User: The target is a glycosyltransferase from Flavobacterium sp.: HDIFINTTHFDNTPVSVMEAMTLGLPVVSTNVGGIPFLLSDNKNALLVDDDDTKAMVESIQKLIENLEKAAFLANNARSFIEQMDWKVVKKQWEICCNRKNIFFNNF

The starting design is a 94-residue minibinder: SIIDKYIKRLKKFKKKLKKIKNPELKEVVRIVRNLVELAIMLLELLKRLNADGVKLRVNFALSDKQLEIISKKFKEPLVQEMVETYKWMKEIFQ

In silico complex, binder last:
Amino acid sequence: HDIFINTTHFDNTPVSVMEAMTLGLPVVSTNVGGIPFLLSDNKNALLVDDDDTKAMVESIQKLIENLEKAAFLANNARSFIEQMDWKVVKKQWEICCNRKNIFFNNF
Amino acid sequence: SIIDKYIKRLKKFKKKLKKIKNPELKEVVRIVRNLVELAIMLLELLKRLNADGVKLRVNFALSDKQLEIISKKFKEPLVQEMVETYKWMKEIFQ
């Protein structure tokens, strides 16, 4: 009964989040960088503000206490990522961040 | 319990972090302090919910490469202890 927690303050390469989604792990993450392209709060993950430790712990508690919610979020995340084309994800990241050197080197 | 032992170790180390005054490490100390606080709260949560079987996989902000650079550049015993404690937390939460 595993939960994936992303605590990065700036995430240019969300590969570990994408791997967790593929594995069917429920995700709790800070809402930074490219996370909004992969995750929507209460749709396929629980998102918290950067540096909000209390909100992060509260979100994790919700997933521990509600297996149906955890499974719902994880299934939605897996379905989303299985339909995702990595080339499309990379392009969207480039458009949003307007920092092409960082993203081209990391994708 | 093992969780009680981990919490005690982390609380003791949280107090030691205040003693690291090097201005070059200010941001690193902030990152480590926030992670130690999160780790304590997560362990207390698992204990309170009797949820020892739940595995929390945490993606950590400081990489092994960054920790190596810090360890090589700053030789103070407290900084070395900080690096080792961070690595230990990564092992606990994978």
């Amino acid at each position: 009964h595993d939960i994936f927690i992303n605590t990065t303050h700036f995430d240019n390469t969300p590969v570990s989040v994408m791997e967790a989604m593929t594995l069917g792990l429920p995700v709790v993450s800070t809402n930074v960088g490219g996370i909004p392209f992969l995750l929507s709060d209460n749709k396929n993950a629980l998102l918290v503000d950067d540096d909000d430790t209390k909100a992060m712990v509260e979100s994790i508690q919700k997933l521990i206490e509600n297996l149906e919610k955890a499974a719902f979020l994880a299934n939605n995340a897996r379905s989303f990522i299985e339909q995702m084309d990595w080339k499309v994800v990379k392009k969207q990241w480039e458009i949003c961040c307007n920092r092409k050197n960082i993203f081209f080197n990391n994708f | 319990s093992i969780i009680d032992k981990y919490i005690k170790r982390l609380k003791k180390f949280k107090k030691k972090l205040k003693k690291i005054k090097n201005p070059e490490l200010k941001e690193v100390v902030r990152i480590v302090r926030n992670l130690v606080e999160l780790a304590i709260m997560l362990l207390e949560l698992l204990k309170r919910l009797n949820a020892d079987g739940v595995k929390l996989r945490v993606n950590f902000a400081l990489s092994d490469k960054q920790l190596e650079i810090i360890s090589k550049k700053f030789k103070e015993p407290l900084v070395q202890e900080m690096v080792e404690t961070y690595k230990w937390m990564k092992e606990i939460f994978q």

Where do they meet?

Advisor: The binder's strand 1 pairs with a target strand, making backbone hydrogen bonds to target His1, Ile3, Ile5 and Thr7. Beside it, the binder's helix 2 lays hydrophobic side chains along a target helix, from Thr53 to Glu65. All structures and effects here are a model's predictions, plausible but untested by experiment.

User: What does N59K/A61P do to the binder?

Advisor: Predicted affinity rises, and this variant becomes the template for further mutations. In strand 1, Lys59 stays against target Phe4 but loses hydrogen bonds to target Asn6 and the Thr7 backbone. In the following loop, Pro61 rests on target Thr8, where alanine only grazed its neighbors. Proline may stiffen the loop, though neither mutation is tested alone.

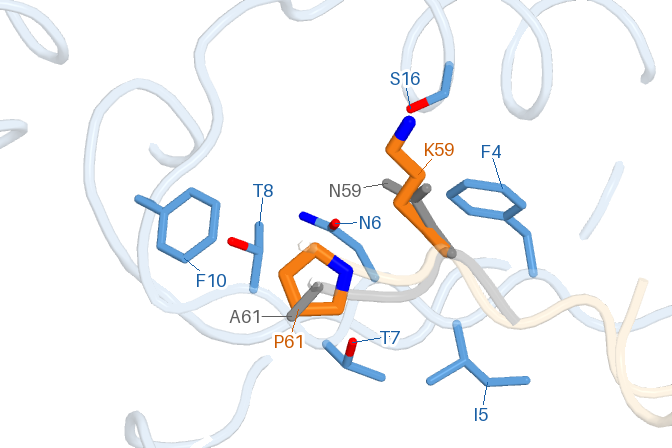
N59K/A61P near target Phe4, Asn6, Thr7 and Thr8, with old side chains gray, new ones orange and target residues blue. Each close-up shows one of several predicted models, with close polar atoms joined by dashes; the text goes by what most predictions agree on, which may be fewer bonds.

User: What about E27P/L35I?

Advisor: Predicted affinity holds steady, so the template stays. In helix 2, Pro27 meets target Phe103 as glutamate did, and Ile35, like leucine, hardly reaches target Thr7.

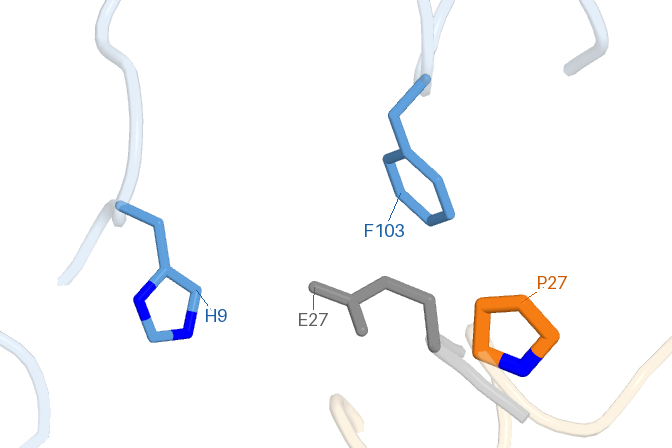
E27P near target His9 and Phe103.

User: And L35H/M41R?

Advisor: The calculation favors this variant, and both helix 2 mutations join the template. His35 packs against target Thr7 and hydrogen-bonds to it, which leucine's side chain cannot do. Arg41 keeps methionine's contact with target Val57 but leaves target Lys54. A polar partner for threonine is a plausible benefit, although the credit cannot be divided.

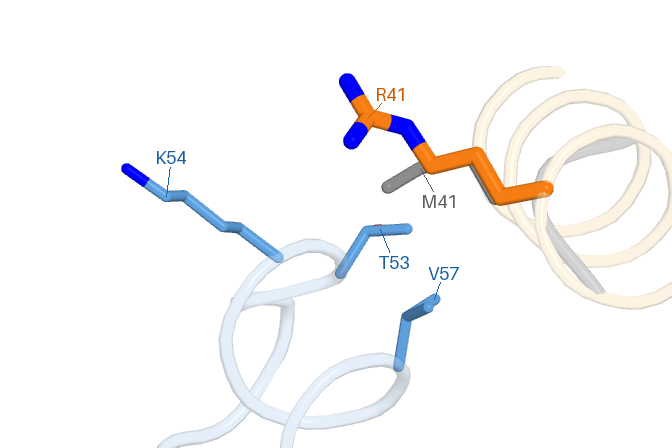
M41R near target Thr53, Lys54 and Val57.

User: How does L42E/Q66M fare?

Advisor: It is strongly disfavored by the calculation and is dropped. In the template, Leu42 of helix 2 sits against target Ile60, and Gln66 of helix 3 against target Phe107. The variant has no reliable predicted placement, so its contacts are unknown. Burying a carboxylate beside isoleucine is a likely cost.

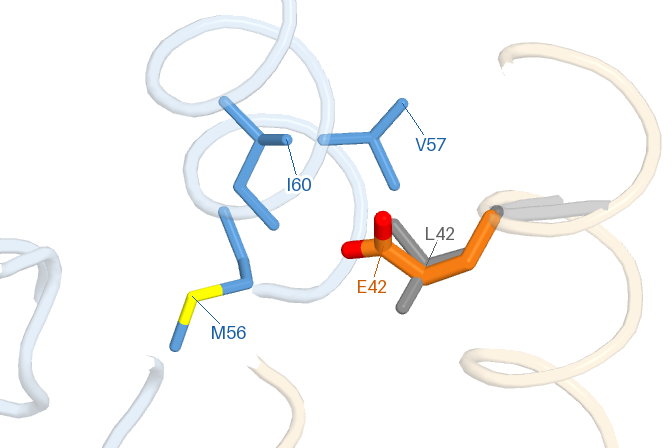
L42E, superimposed on the template's pose, near target Met56, Val57 and Ile60.

User: What happens with L56Q/F60W?

Advisor: Predicted affinity falls sharply, and the template stands. Leu56 in strand 1 spans target Ile3, Ile5 and Ile60, linking the target's strand and helix, whereas Gln56 keeps only Ile5. Loop position 60 has little contact with either side chain. This suggests that a polar amide suits the isoleucine cluster poorly.

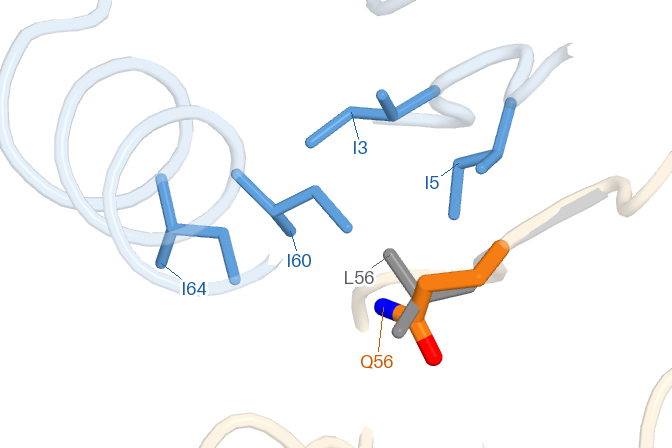
L56Q near target Ile3, Ile5, Ile60 and Ile64.

User: And L49Y/Q66S?

Advisor: Affinity is expected to stay about level, so neither is kept. Tyr49 in helix 2 retains leucine's contacts with target Ile64 and Glu65 and adds a hydrogen bond to the latter. Ser66 gives up target Phe107. The changes may offset each other, or both may matter little.

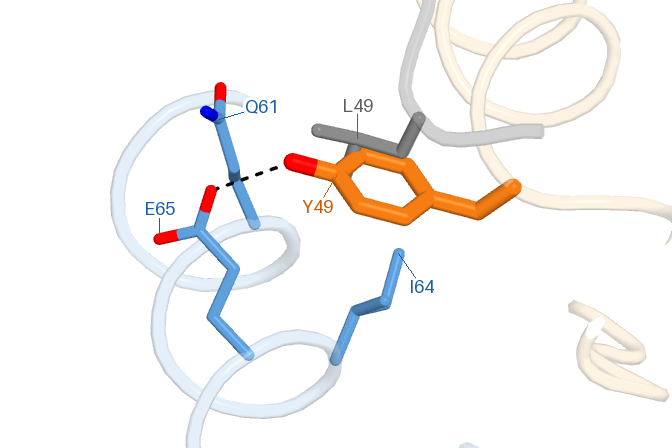
L49Y near target Gln61, Ile64 and Glu65.

User: What does K55V/L56W do?

Advisor: It is predicted to destabilize the complex greatly and is discarded. Val55 preserves the strand's backbone bonds to target His1 and Ile3. Trp56 still reaches target Ile5 and Ile60 but trades Ile3 for Ile64. Since tryptophan is also hydrophobic, size and shape may matter here, although losing Lys55's charge beside target Asp2 could contribute.

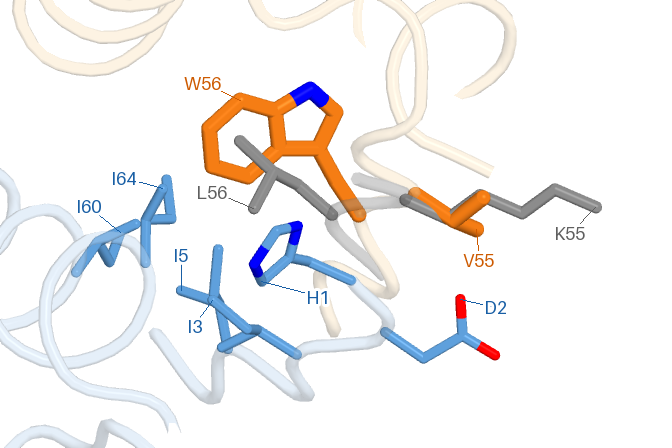
K55V/L56W near target His1, Asp2, Ile3, Ile5, Ile60 and Ile64.

User: How about R41H/R48D?

Advisor: The calculation has no clear preference, and the template remains. His41 leans on target Val57 just as arginine does. Farther along helix 2, Arg48 only brushes target Gln61, so aspartate has little contact to lose.

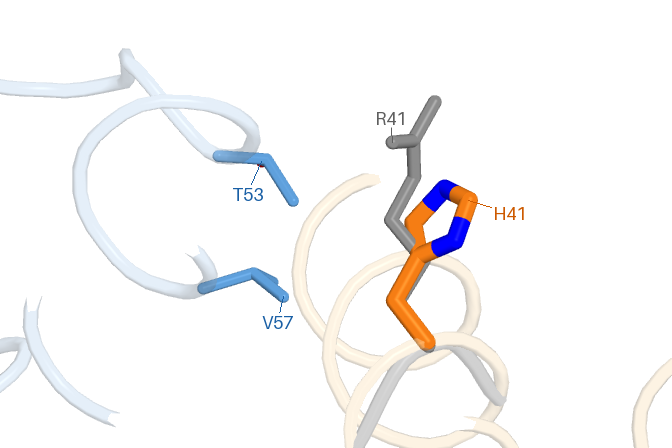
R41H near target Thr53 and Val57.

User: And L38N/R57Y?

Advisor: This pair is expected to reduce affinity severely and is not kept. Leu38 in helix 2 covers target Thr53 and Met56, while Asn38 touches target Thr7 instead. Tyr57 maintains its strand pairing but cannot make arginine's salt bridge to target Asp2. Lost hydrophobic packing, lost charge pairing or both could be responsible.

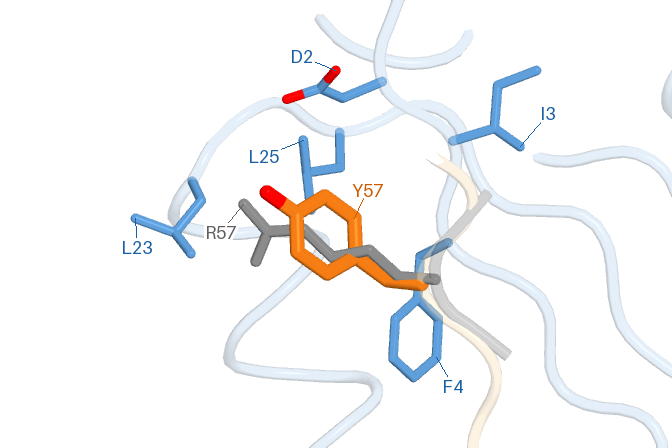
R57Y near target Asp2, Ile3, Phe4 and Leu25.

User: What comes of E24M/L42M?

Advisor: Predicted affinity is essentially unchanged, as is the template. Met42 takes over leucine's contact with target Ile60, consistent with one nonpolar side chain standing in for another. Loop residue 24 only skims target Phe107 either way.

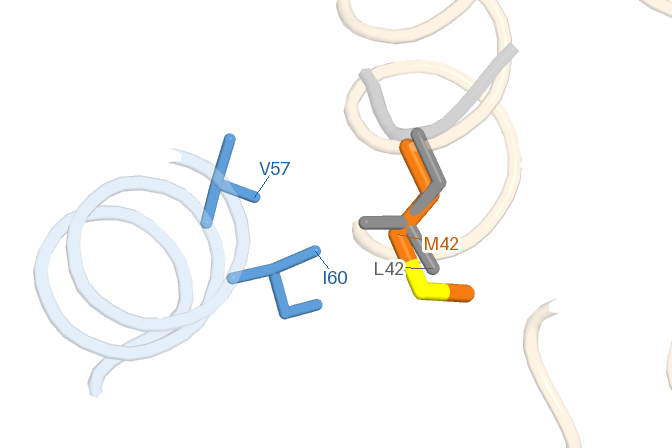
L42M near target Val57 and Ile60.

User: What about L38R/L45I?

Advisor: The calculation heavily disfavors it, so it is set aside. The template's helix 2 places Leu38 on target Thr53 and Met56, and Leu45 on target Gln61, but no dependable arrangement emerges for the variant. Charge at position 38 may be the problem, echoing the asparagine variant, though branched isoleucine could also fit the helix less well.

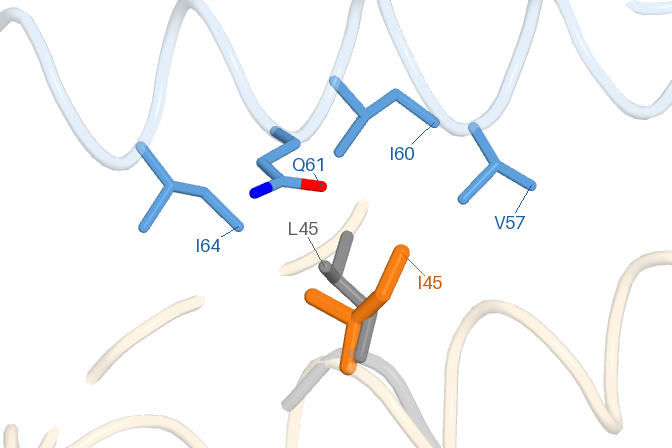
L45I, superimposed on the template's pose, near target Val57, Ile60, Gln61 and Ile64.

User: And L49V/P61T?

Advisor: The complex is predicted to be about as stable, and the template stays. Val49 keeps target Ile64 and exchanges Glu65 for Gln61. Thr61 leaves target Thr8 to hydrogen-bond with target His9 and touch Phe10. Losses elsewhere, including binder Leu56 against target Ile5, may cancel these additions.

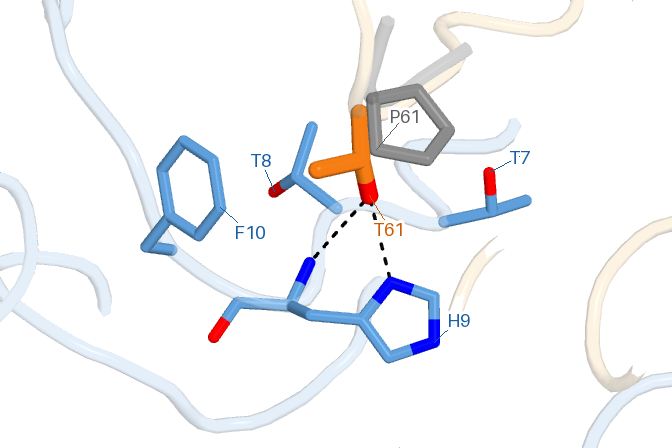
P61T near target Thr7, Thr8, His9 and Phe10.

User: How does H35I/V54F do?

Advisor: Predicted affinity scarcely moves, so neither is adopted. In strand 1, Val54 touches only target Ile64, while Phe54 also reaches target His1, Ile3 and Leu67. Ile35 stays against target Thr7 without the hydrogen bond. Broader packing may compensate for that bond, or the bond may be worth little.

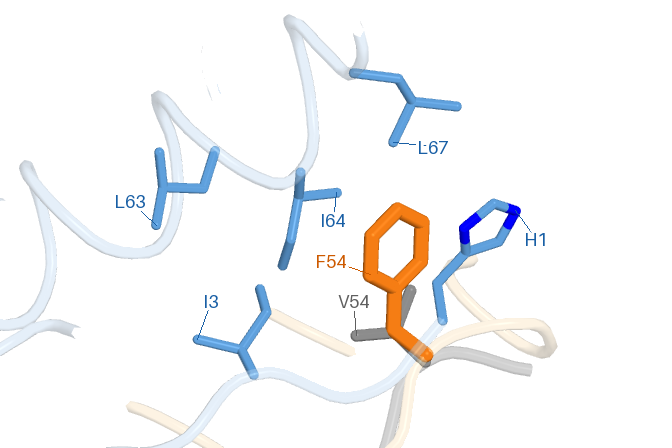
V54F near target His1, Ile3, Ile64 and Leu67.

User: What about V58A/L62I?

Advisor: The calculation rates it level with the template, which is retained. Ala58 in strand 1 nearly loses valine's contact with target Ile5, while loop residue 62, previously without a stable partner, finds target Phe104. A smaller side chain at 58 seems tolerable in this pairing.

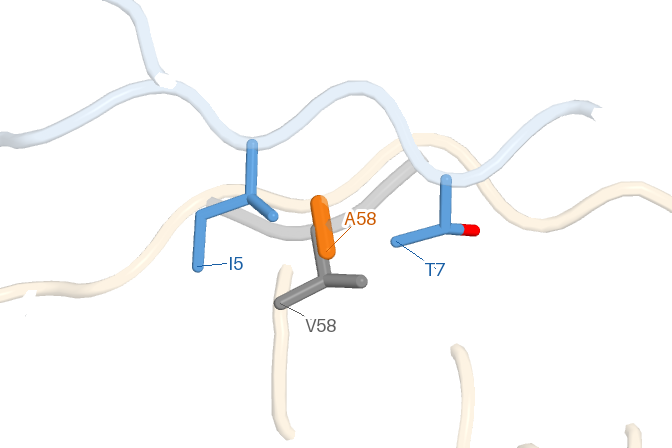
V58A near target Ile5 and Thr7.

User: And L38F/L42A?

Advisor: No real change in affinity is expected, and the template carries on. Phe38 keeps target Thr53 and Met56 and extends to Val57 and Ile60, while Ala42 withdraws from target Ile60. The larger ring plausibly fills space vacated one helical turn away.

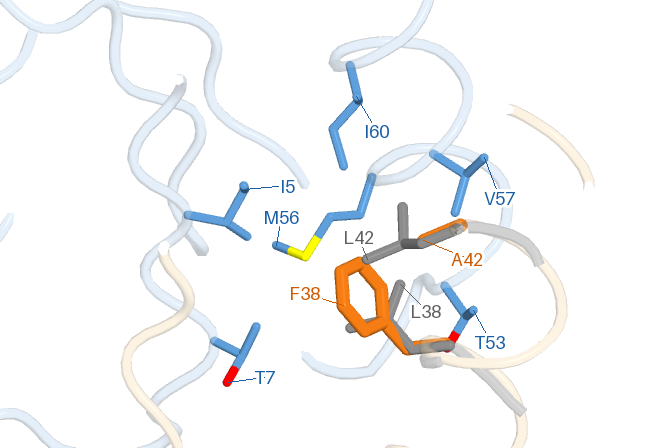
L38F/L42A near target Thr53, Met56, Val57 and Ile60.

User: What does L25M/V58Q do?

Advisor: Predicted affinity falls, and the variant is dropped. Gln58 makes only glancing contact with target Ile5 and Thr7, and neighboring binder Lys59 loses target Phe4 and a backbone bond to Thr7. Loop residue 25 loses a marginal touch on target Phe107. Since alanine is tolerated at 58, glutamine's length or polarity is a likelier cause than lost packing alone.

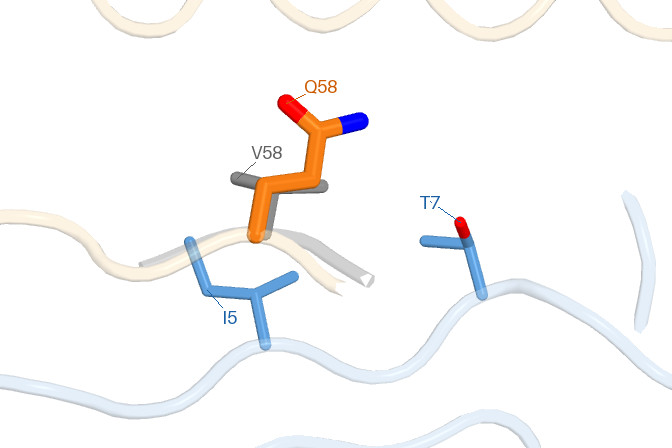
V58Q near target Ile5 and Thr7.

User: How about L25Y/E27D?

Advisor: The predicted stability of the complex is much the same, so the template stays. Asp27 meets target Phe103 as glutamate does, and Tyr25 gives up only leucine's faint contact with target Phe107.

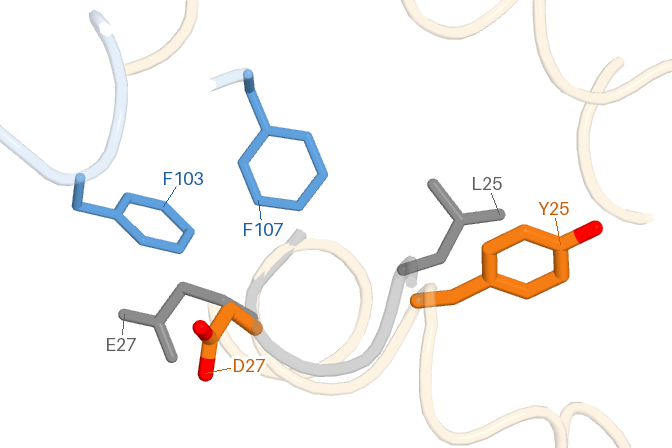
L25Y/E27D near target Phe103 and Phe107.

User: Which design comes out best overall?

Advisor: The template carrying L35H/M41R/N59K/A61P, which the calculation favors over the start and models with a confident interface: SIIDKYIKRLKKFKKKLKKIKNPELKEVVRIVRNHVELAIRLLELLKRLNADGVKLRVKFPLSDKQLEIISKKFKEPLVQEMVETYKWMKEIFQ

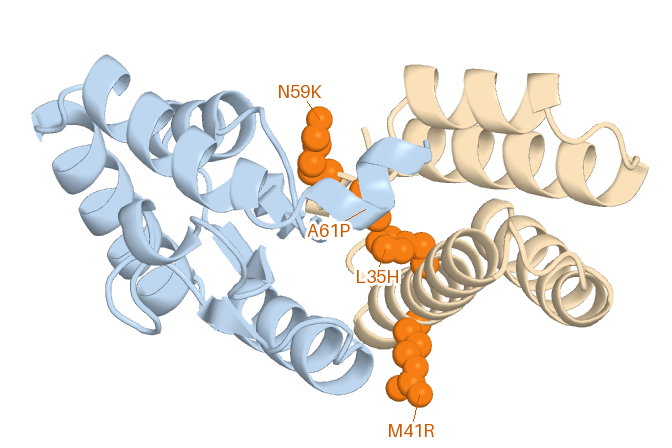
The whole final complex, with the target pale blue, the binder pale orange and the L35H/M41R/N59K/A61P side chains as orange spheres.

User: What does this target want from a binder?

Advisor: The predictions favor a strand that pairs with the target's through binder residues 55, 57 and 59, backed by a helix with a hydrophobic face. Every variant changes two residues, so preferences at single positions are inferences.

At the center, they favor leucine at binder position 56, among target Ile3, Ile5 and Ile60, and a small nonpolar residue at 58. Binder positions 38 and 42 appear to need nonpolar side chains, though bulk can shift between them. Binder Arg57, paired with target Asp2, is worth keeping, as are His35 with Arg41 and Lys59 with Pro61, although alternatives at 35, 41 and 61 are tolerated. Binder positions 27, 48 and 49 also accept changes, and extra contacts at the edges need not raise predicted affinity.

The predictions argue against polar or charged side chains at binder positions 38, 42, 56 and 58, and against a ring as large as tryptophan at 56.